Mutational analysis of a minibinder against a DUF3131 domain-containing protein

The target was a DUF3131 domain-containing protein from Enterobacteriaceae.

Target sequence: GARVAWQYYVNNTQPNGLANAHDGEPWLSLWSVGSYLFAVVAAEQLHIVTAAEGDERIAAALFTLGQLPLNAQGLPAAQYHADTLHILGNPDSSAIGMGRLLTALQTLLWRYPQHAAAVRDLFNQWRVGALISNSPASQAAAPLHHWALA

Starting binder sequence: DDDDDEWNKGILKSLKYAEKEEKEMEEESDDDDDPEGKEFFRAMAEIQTETTERLLKEFGELEKSSS

Predicted complex (target, then binder):
Amino acid sequence: GARVAWQYYVNNTQPNGLANAHDGEPWLSLWSVGSYLFAVVAAEQLHIVTAAEGDERIAAALFTLGQLPLNAQGLPAAQYHADTLHILGNPDSSAIGMGRLLTALQTLLWRYPQHAAAVRDLFNQWRVGALISNSPASQAAAPLHHWALA
Amino acid sequence: DDDDDEWNKGILKSLKYAEKEEKEMEEESDDDDDPEGKEFFRAMAEIQTETTERLLKEFGELEKSSS
């Protein structure tokens, strides 16, 4: 059931608060982290976890995301070693993975006022506005609406 | 610039893939054997859809302006 589905994410969460891409694999992807954040919100909504536990899991994930080594373009790489946070393989970012992660982060920003500042810091740190708009002038705007452009 | 176009297309694809994947997981859980699993994935899908619809609305408005 819902407890079992949630237990999958619990079993694959590292002490640093990020979830592995696959059960038992020691690596994570931007996609898997995004999916985990949605799962935390769902687990709280369904009362599988308390608001306090959800808050702790979100805070841990956001802190660790802020610690990710960035590639030469200033973006998160597509994959990391789950425990050491070293970039795994090709340092290029993943547009598909980043899209998933950014959508999850935006959900946190809109749903959790207590986490909104941390989310905005990540958007600024990763220069999401420059990534999407490809315009230096757009970096002064709120980063959120720029990453949704195509 | 072609790199920017590919990047933006990837971001948009992620929104569609996530919506499709979560819908498929919800539909696959539609069987009587795991109604609680269906509830979990439905919640994930609803949460993601709310955010995605709001983002796509803002993107659609920006796309109209920048065309």

No laboratory measurement was made, and every structure and effect described here was computed.

In the first step, predicted affinity after D34T+E39G+F40Y was greatly reduced, and no reliable pose was found. Binder Asp34 had hydrogen-bonded to the backbone of target Gly1, and binder Glu39 had touched target Leu46. Binder Phe40 had filled a largely nonpolar site including target Ala5, Trp6, Tyr9, Ala39 and Leu46. A buried hydroxyl or a helix-loosening glycine may have been costly, but the effects were not separated. The starting design remained the template.

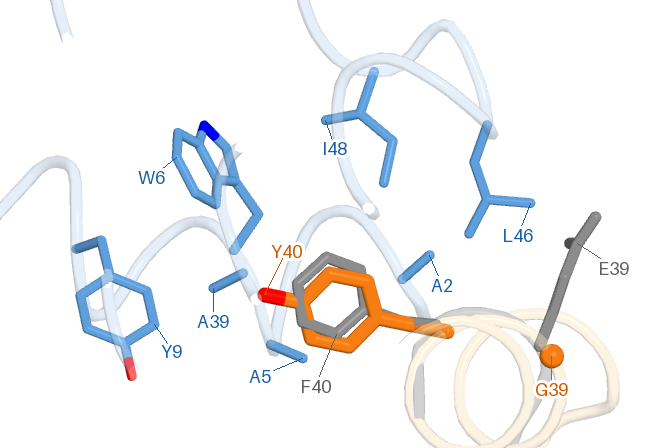
F40Y and E39G near target Trp6, Tyr9 and Leu46, with old side chains in gray, new ones in orange and target residues in blue. These views use one predicted model apiece and draw its polar contacts as dashes; the text goes by what most predictions agree on, which may be fewer bonds.

According to the model, M44I likely had no effect on binding, and it was not kept. Like methionine, isoleucine in this second-helix position lay against target Phe38 and Ala39, so either nonpolar shape seemed adequate.

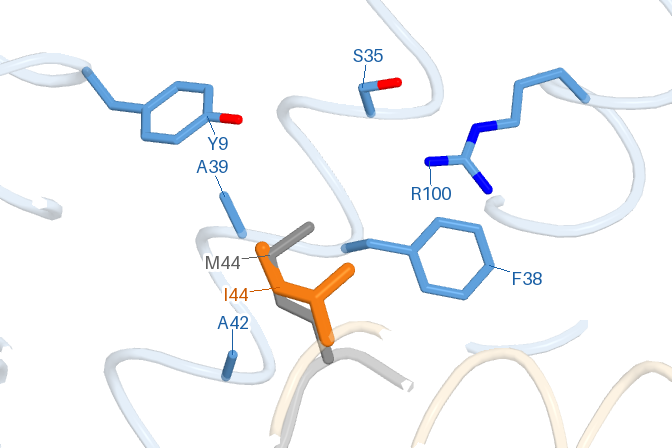
M44I with target Phe38 and Ala39.

For E58R, no change in binding was predicted, and the template stood. Glutamate and arginine both only grazed target Trp110, suggesting that charge mattered little at this edge of the second helix.

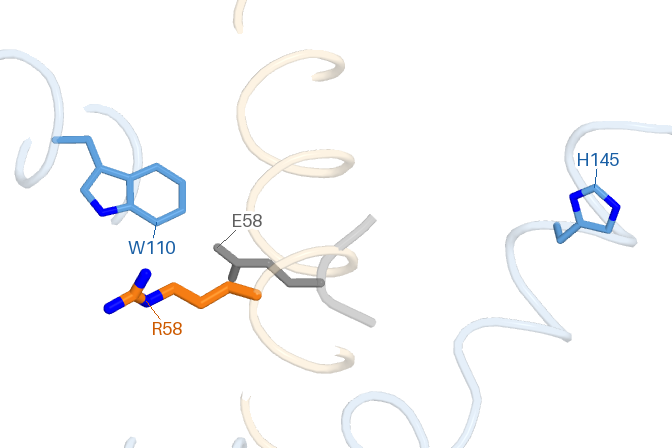
E58R with target Trp110 and His145.

The S14P+L15D+E21Q mutant looked, in prediction, about level with the template and was set aside, although its pose shifted. In the binder's first helix, Ser14 had contacted target Ile96, Gly99 and Arg100, Leu15 had met target Thr103, and Glu21 had met target Trp31. Now binder Pro14 lay against target Trp27, Ala78 and Gln79, Asp15 hydrogen-bonded to target Ser29 and Ser94, and Gln21 to target His22. Binder Trp7 lost target Ala95, Met98 and Leu131, so one set of contacts had apparently been traded for another.

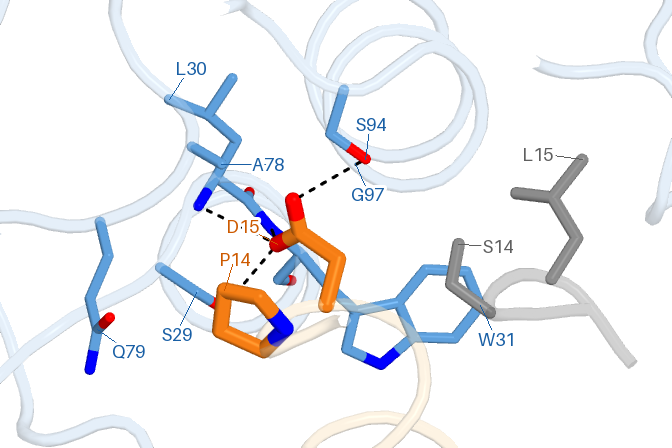
L15D and S14P with target Ser29, Trp31, Gln79 and Ser94, the old binder overlaid on the new pose.

The model suggested that W7Y did not affect recognition of the target, and it was not retained. Tyrosine kept the tryptophan's contacts with target Leu75, Ala95 and Leu131 but lost Ser94 and Met98. A new hydrogen bond to target Ser93 may have compensated for the smaller ring.

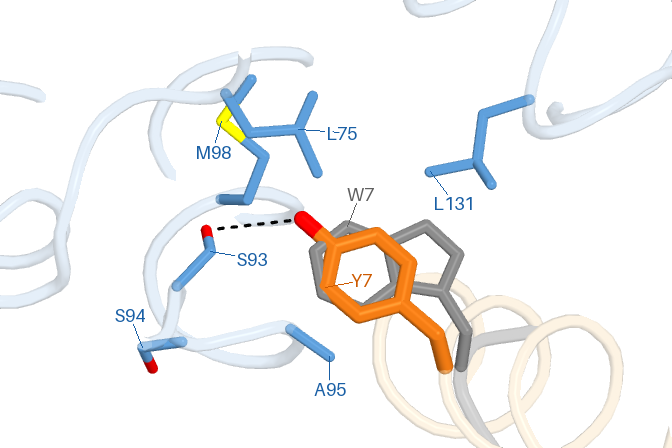
W7Y with target Leu75, Ser93, Ala95, Met98 and Leu131.

With D34Q+A43D+E50G, the binder was predicted to be far weaker than the template, had no dependable pose and was discarded. The mutations replaced the loop residue bonded to target Gly1, put a charge where alanine had touched target Leu46, and removed a salt bridge to target Arg111. Any of these could have contributed.

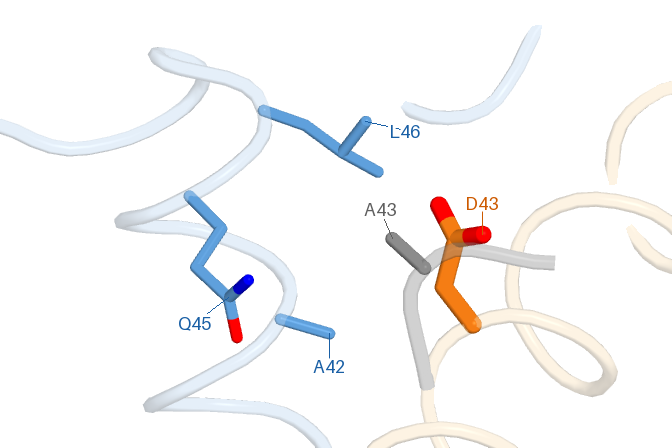
A43D with target Ala42, Gln45 and Leu46.

Predicted affinity after F59L was unchanged, and the template was kept. Neither side chain, late in the second helix, made a consistent contact with the target.

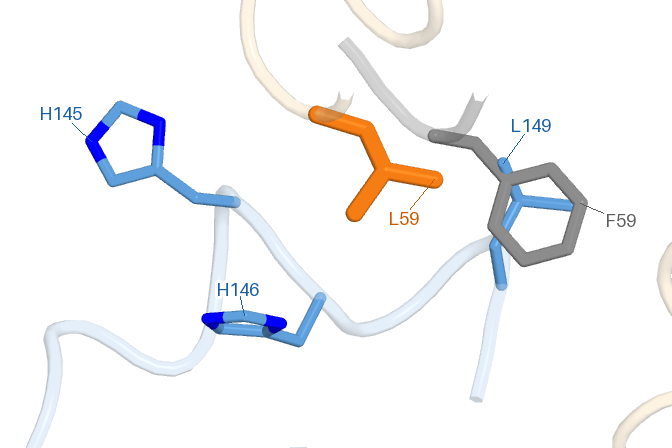
F59L with target His145, His146 and Leu149, the old binder overlaid on the new pose.

By the model's account, I47K likely diminished binding severely, leaving no credible pose, and it was dropped. Binder Ile47 had nestled among target Phe38, Val41, Ala42 and Arg111. Lysine probably carried a positive charge into a mostly nonpolar pocket already bordered by an arginine.

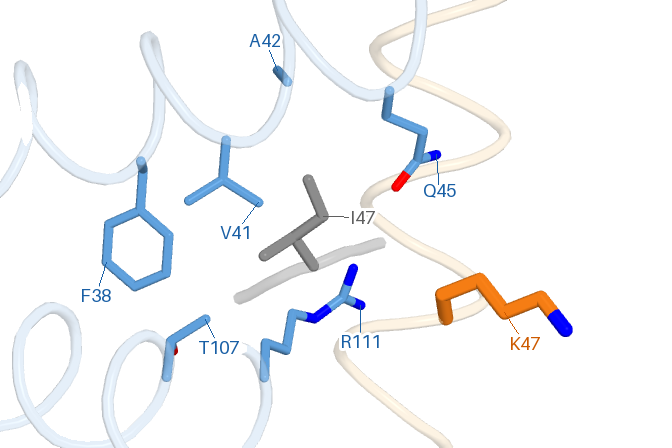
I47K overlaid on the earlier pose, with target Phe38, Val41, Ala42 and Arg111.

For N8I+L15M+R54K, the computed change in binding was negligible, and the set was not kept. Binder Ile8 rested on target Ile132 and Ser135, where asparagine had made only glancing contact nearby, while binder Met15 loosened the leucine's hold on target Thr103. Binder Lys54 lay against target Trp110 as arginine had. Small gains and losses may have cancelled.

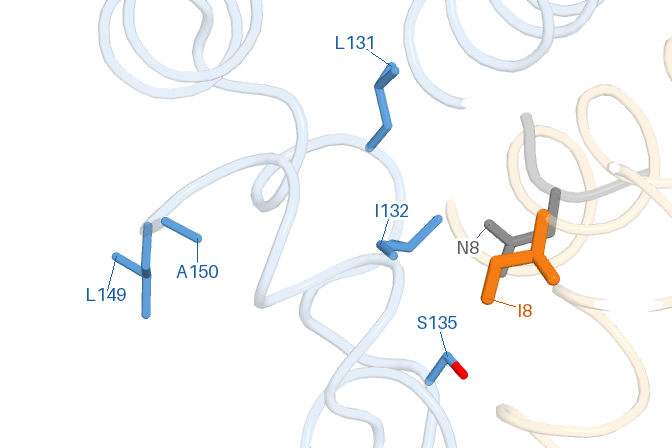
N8I with target Leu131, Ile132 and Ser135.

The G10D mutant appeared neutral in prediction and was not adopted. Glycine had only brushed target Ala95 and Ile96, whereas aspartate sat against Ala95. This first-helix position evidently had room for a side chain, though a carboxylate offered little to a methyl group.

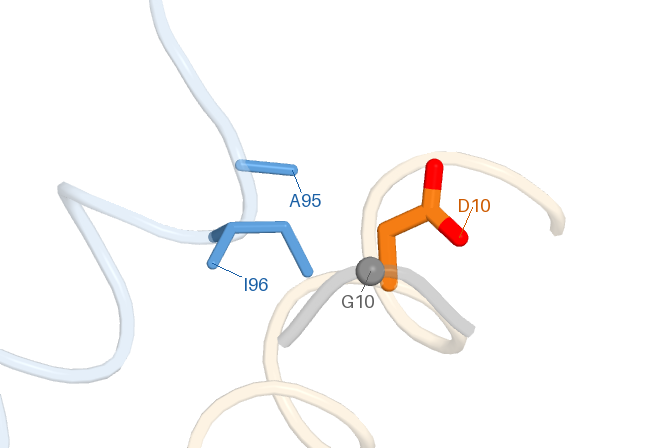
G10D with target Ala95 and Ile96.

The model indicated that E36Y+E39L+L62F left recognition of the target about the same, and the template stayed. Binder Tyr36 lost the glutamate's contacts with target Gly1 and Ala2, including a backbone hydrogen bond. Binder Leu39 only skimmed target Leu46, and binder Phe62 lost target Leu149. These peripheral contacts therefore seemed dispensable.

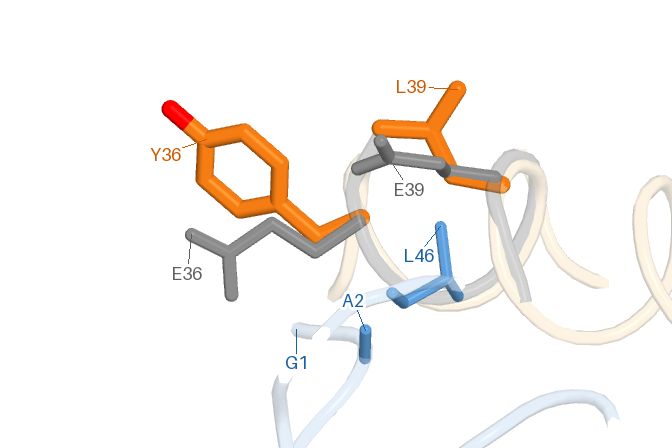
E36Y and E39L with target Gly1, Ala2 and Leu46.

The binder with L12F was predicted to be comparable to the template and was not pursued. Neither residue at this first-helix position engaged the target consistently, so the added ring had no apparent partner.

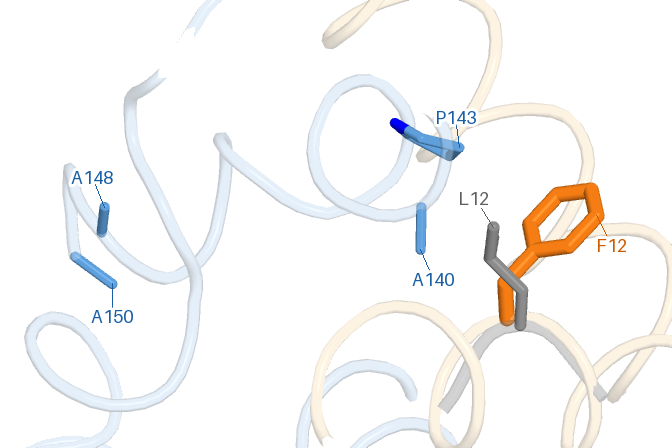
L12F with target Ala140, Pro143, Ala148 and Ala150.

Computed affinity after E36R was unchanged, and the mutation was left out. Arginine still touched target Gly1 and preserved the hydrogen bond to target Ala2. That bond joined two backbones, which may explain why the charge reversal was tolerated.

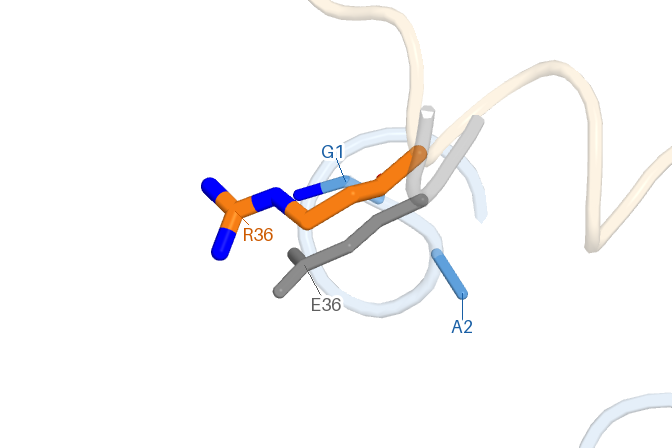
E36R with target Gly1 and Ala2.

According to the model, W7L+I47E+L62I likely diminished binding; no trustworthy pose emerged, and the set was rejected. Leucine replaced the broad ring that had covered target Leu75, Ala95, Met98 and Leu131, and binder position 62 had touched target Leu149. Glutamate at binder position 47 was a plausible cause, though not an isolated one: like lysine, it brought charge to the pocket at target Phe38 and Val41, and the neighbouring target Arg111 evidently did not rescue it.

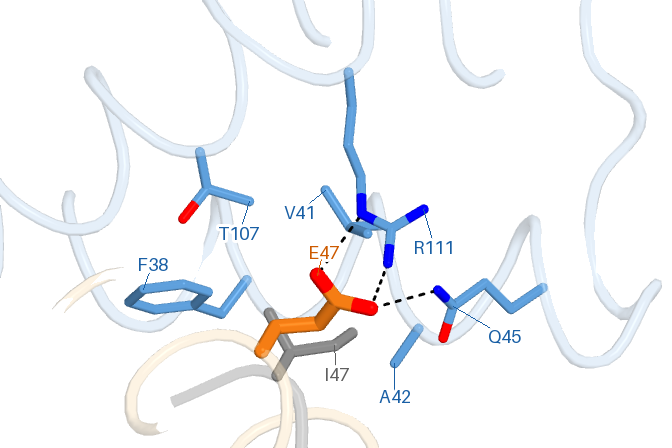
I47E with target Phe38, Val41, Ala42 and Arg111.

For D1N+S14V+I47Y, a large decrease in binding was predicted, with no well-defined pose, and the template stood. Binder Asp1 had made no lasting contact, whereas binder Ser14 had hydrogen-bonded to the backbone of target Arg100, which a valine side chain cannot do. Tyrosine may also have been too bulky and polar for the pocket at target Phe38. Every variant replacing binder Ile47 had fared poorly, suggesting a need for a compact nonpolar residue.

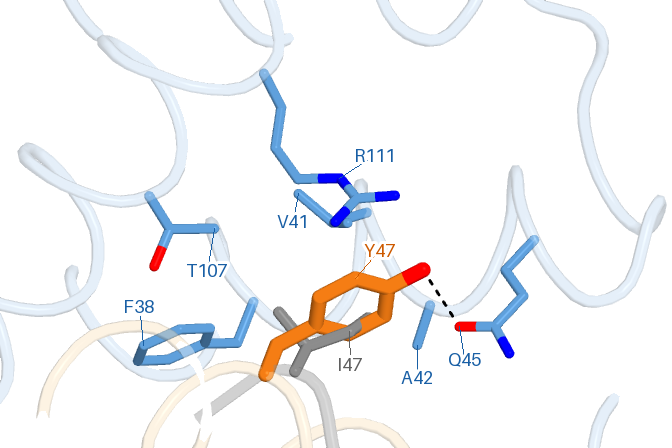
I47Y with target Phe38, Val41, Ala42 and Arg111.

The E39V mutant looked equivalent to the template in prediction and was not kept. Valine touched target Leu46 as glutamate had, and making this marginal contact nonpolar brought no evident benefit.

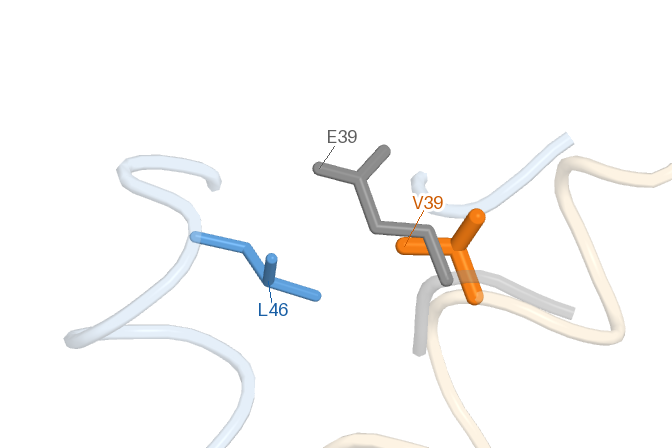
E39V with target Leu46.

The model suggested that E6F+E19Q+A43L enhanced recognition of the target, and this variant became the template. Binder Phe6 reached target Leu131, where glutamate had made no regular contact. Binder Leu43 extended the alanine's contact with target Leu46 to target Ala42 and Gln45, while binder position 19 stayed out of contact. The pose shifted: binder Ile11 gained target Thr103 and binder Lys13 gained target Ile96, while binder Trp7, Leu15 and Ala18 lost target Ala95, Thr103 and Trp31, respectively. Added nonpolar packing on both helices probably helped, but no single mutation could be credited.

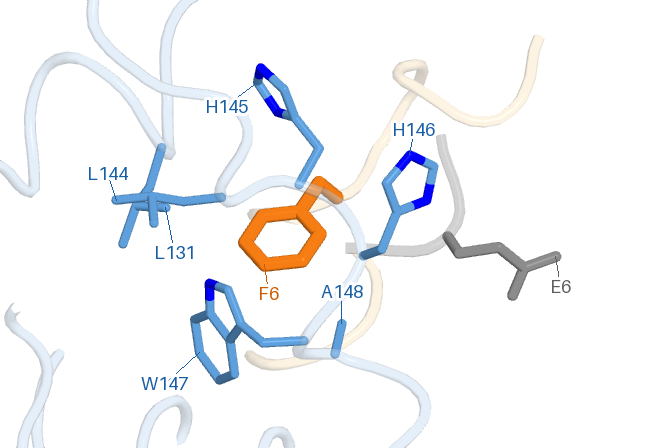
E6F with target Leu131, Leu144 and Trp147, the old binder overlaid on the new pose.

With D3L, the binder was predicted to be stronger than the new template and replaced it. Aspartate in the N-terminal loop had made no sustained contact, whereas leucine settled against target Ala95 and Leu131, and binder Phe6 gained target Gly99. Leucine apparently covered part of the nonpolar patch that binder Trp7 had originally occupied.

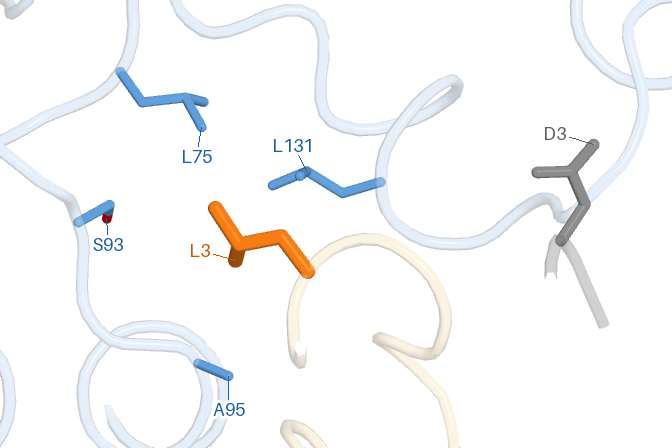
D3L with target Leu75, Ser93, Ala95 and Leu131, the old binder overlaid on the new pose.

Predicted affinity after G37A+Q48I+R54K was greatly reduced, and the template was retained. Binder Ile48 still touched target Phe38 but lost the glutamine's hydrogen bonds to target Arg100 and Thr103. Binder Ala37, like glycine, only grazed the target's N-terminus, and binder Lys54 stayed on target Trp110, as in the earlier neutral set. Farther away, binder Leu3 lost target Ala95, and binder Phe6 lost target Gly99 and Leu102. The missing hydrogen bonds were the likeliest explanation, although Q48I was not tested alone.

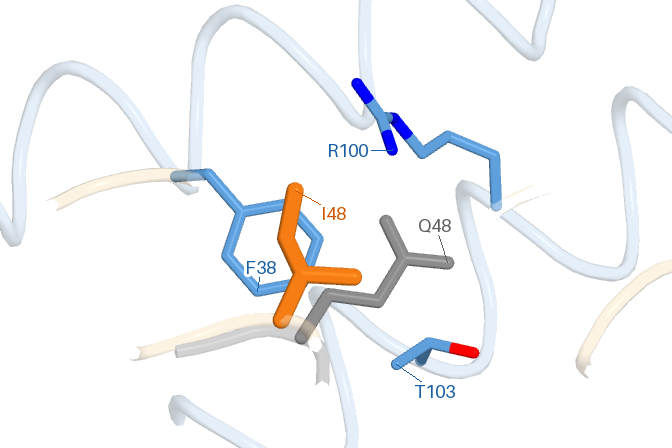
Q48I with target Phe38, Arg100 and Thr103.

The best design overall carried D3L+E6F+E19Q+A43L. It was predicted to bind far better than the starting design, with a confidently modelled interface.

Final binder sequence: DDLDDFWNKGILKSLKYAQKEEKEMEEESDDDDDPEGKEFFRLMAEIQTETTERLLKEFGELEKSSS

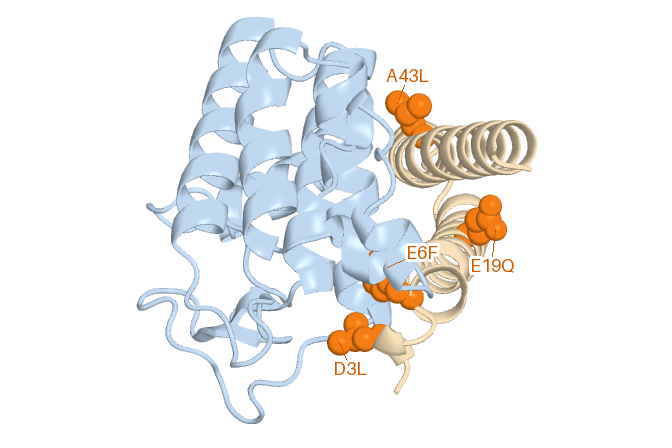
The final complex, with the target in pale blue, the binder in pale orange and side chains differing from the start as orange spheres.

The predictions favored nonpolar coverage of two target surfaces. On one, binder Leu3 and Phe6 shared target Ala95 and Leu131, with the aromatic ring also reaching target Met98, Leu102 and Ile132, while binder Ile11 met target Thr103 and Trp147. On the other, spanning target Ala5, Trp6, Phe38, Ala42 and Leu46, they favored binder Phe40, leucine at 43, methionine or isoleucine at 44 and, most clearly, isoleucine at 47. The best design also kept polar contacts from binder Ser14 to target Arg100, binder Gln48 to target Arg100 and Thr103, binder Glu50 to target Arg111, and binder Thr51 to target Thr107.

The predictions argued against charge at binder position 47. On the weaker evidence of combined mutations, they also disfavored tyrosine at 40 or 47, aspartate at 43, and replacing binder Asp34, Gln48 or Glu50. The single substitutions tried at binder positions 10, 12, 36, 39, 58 and 59 made little predicted difference.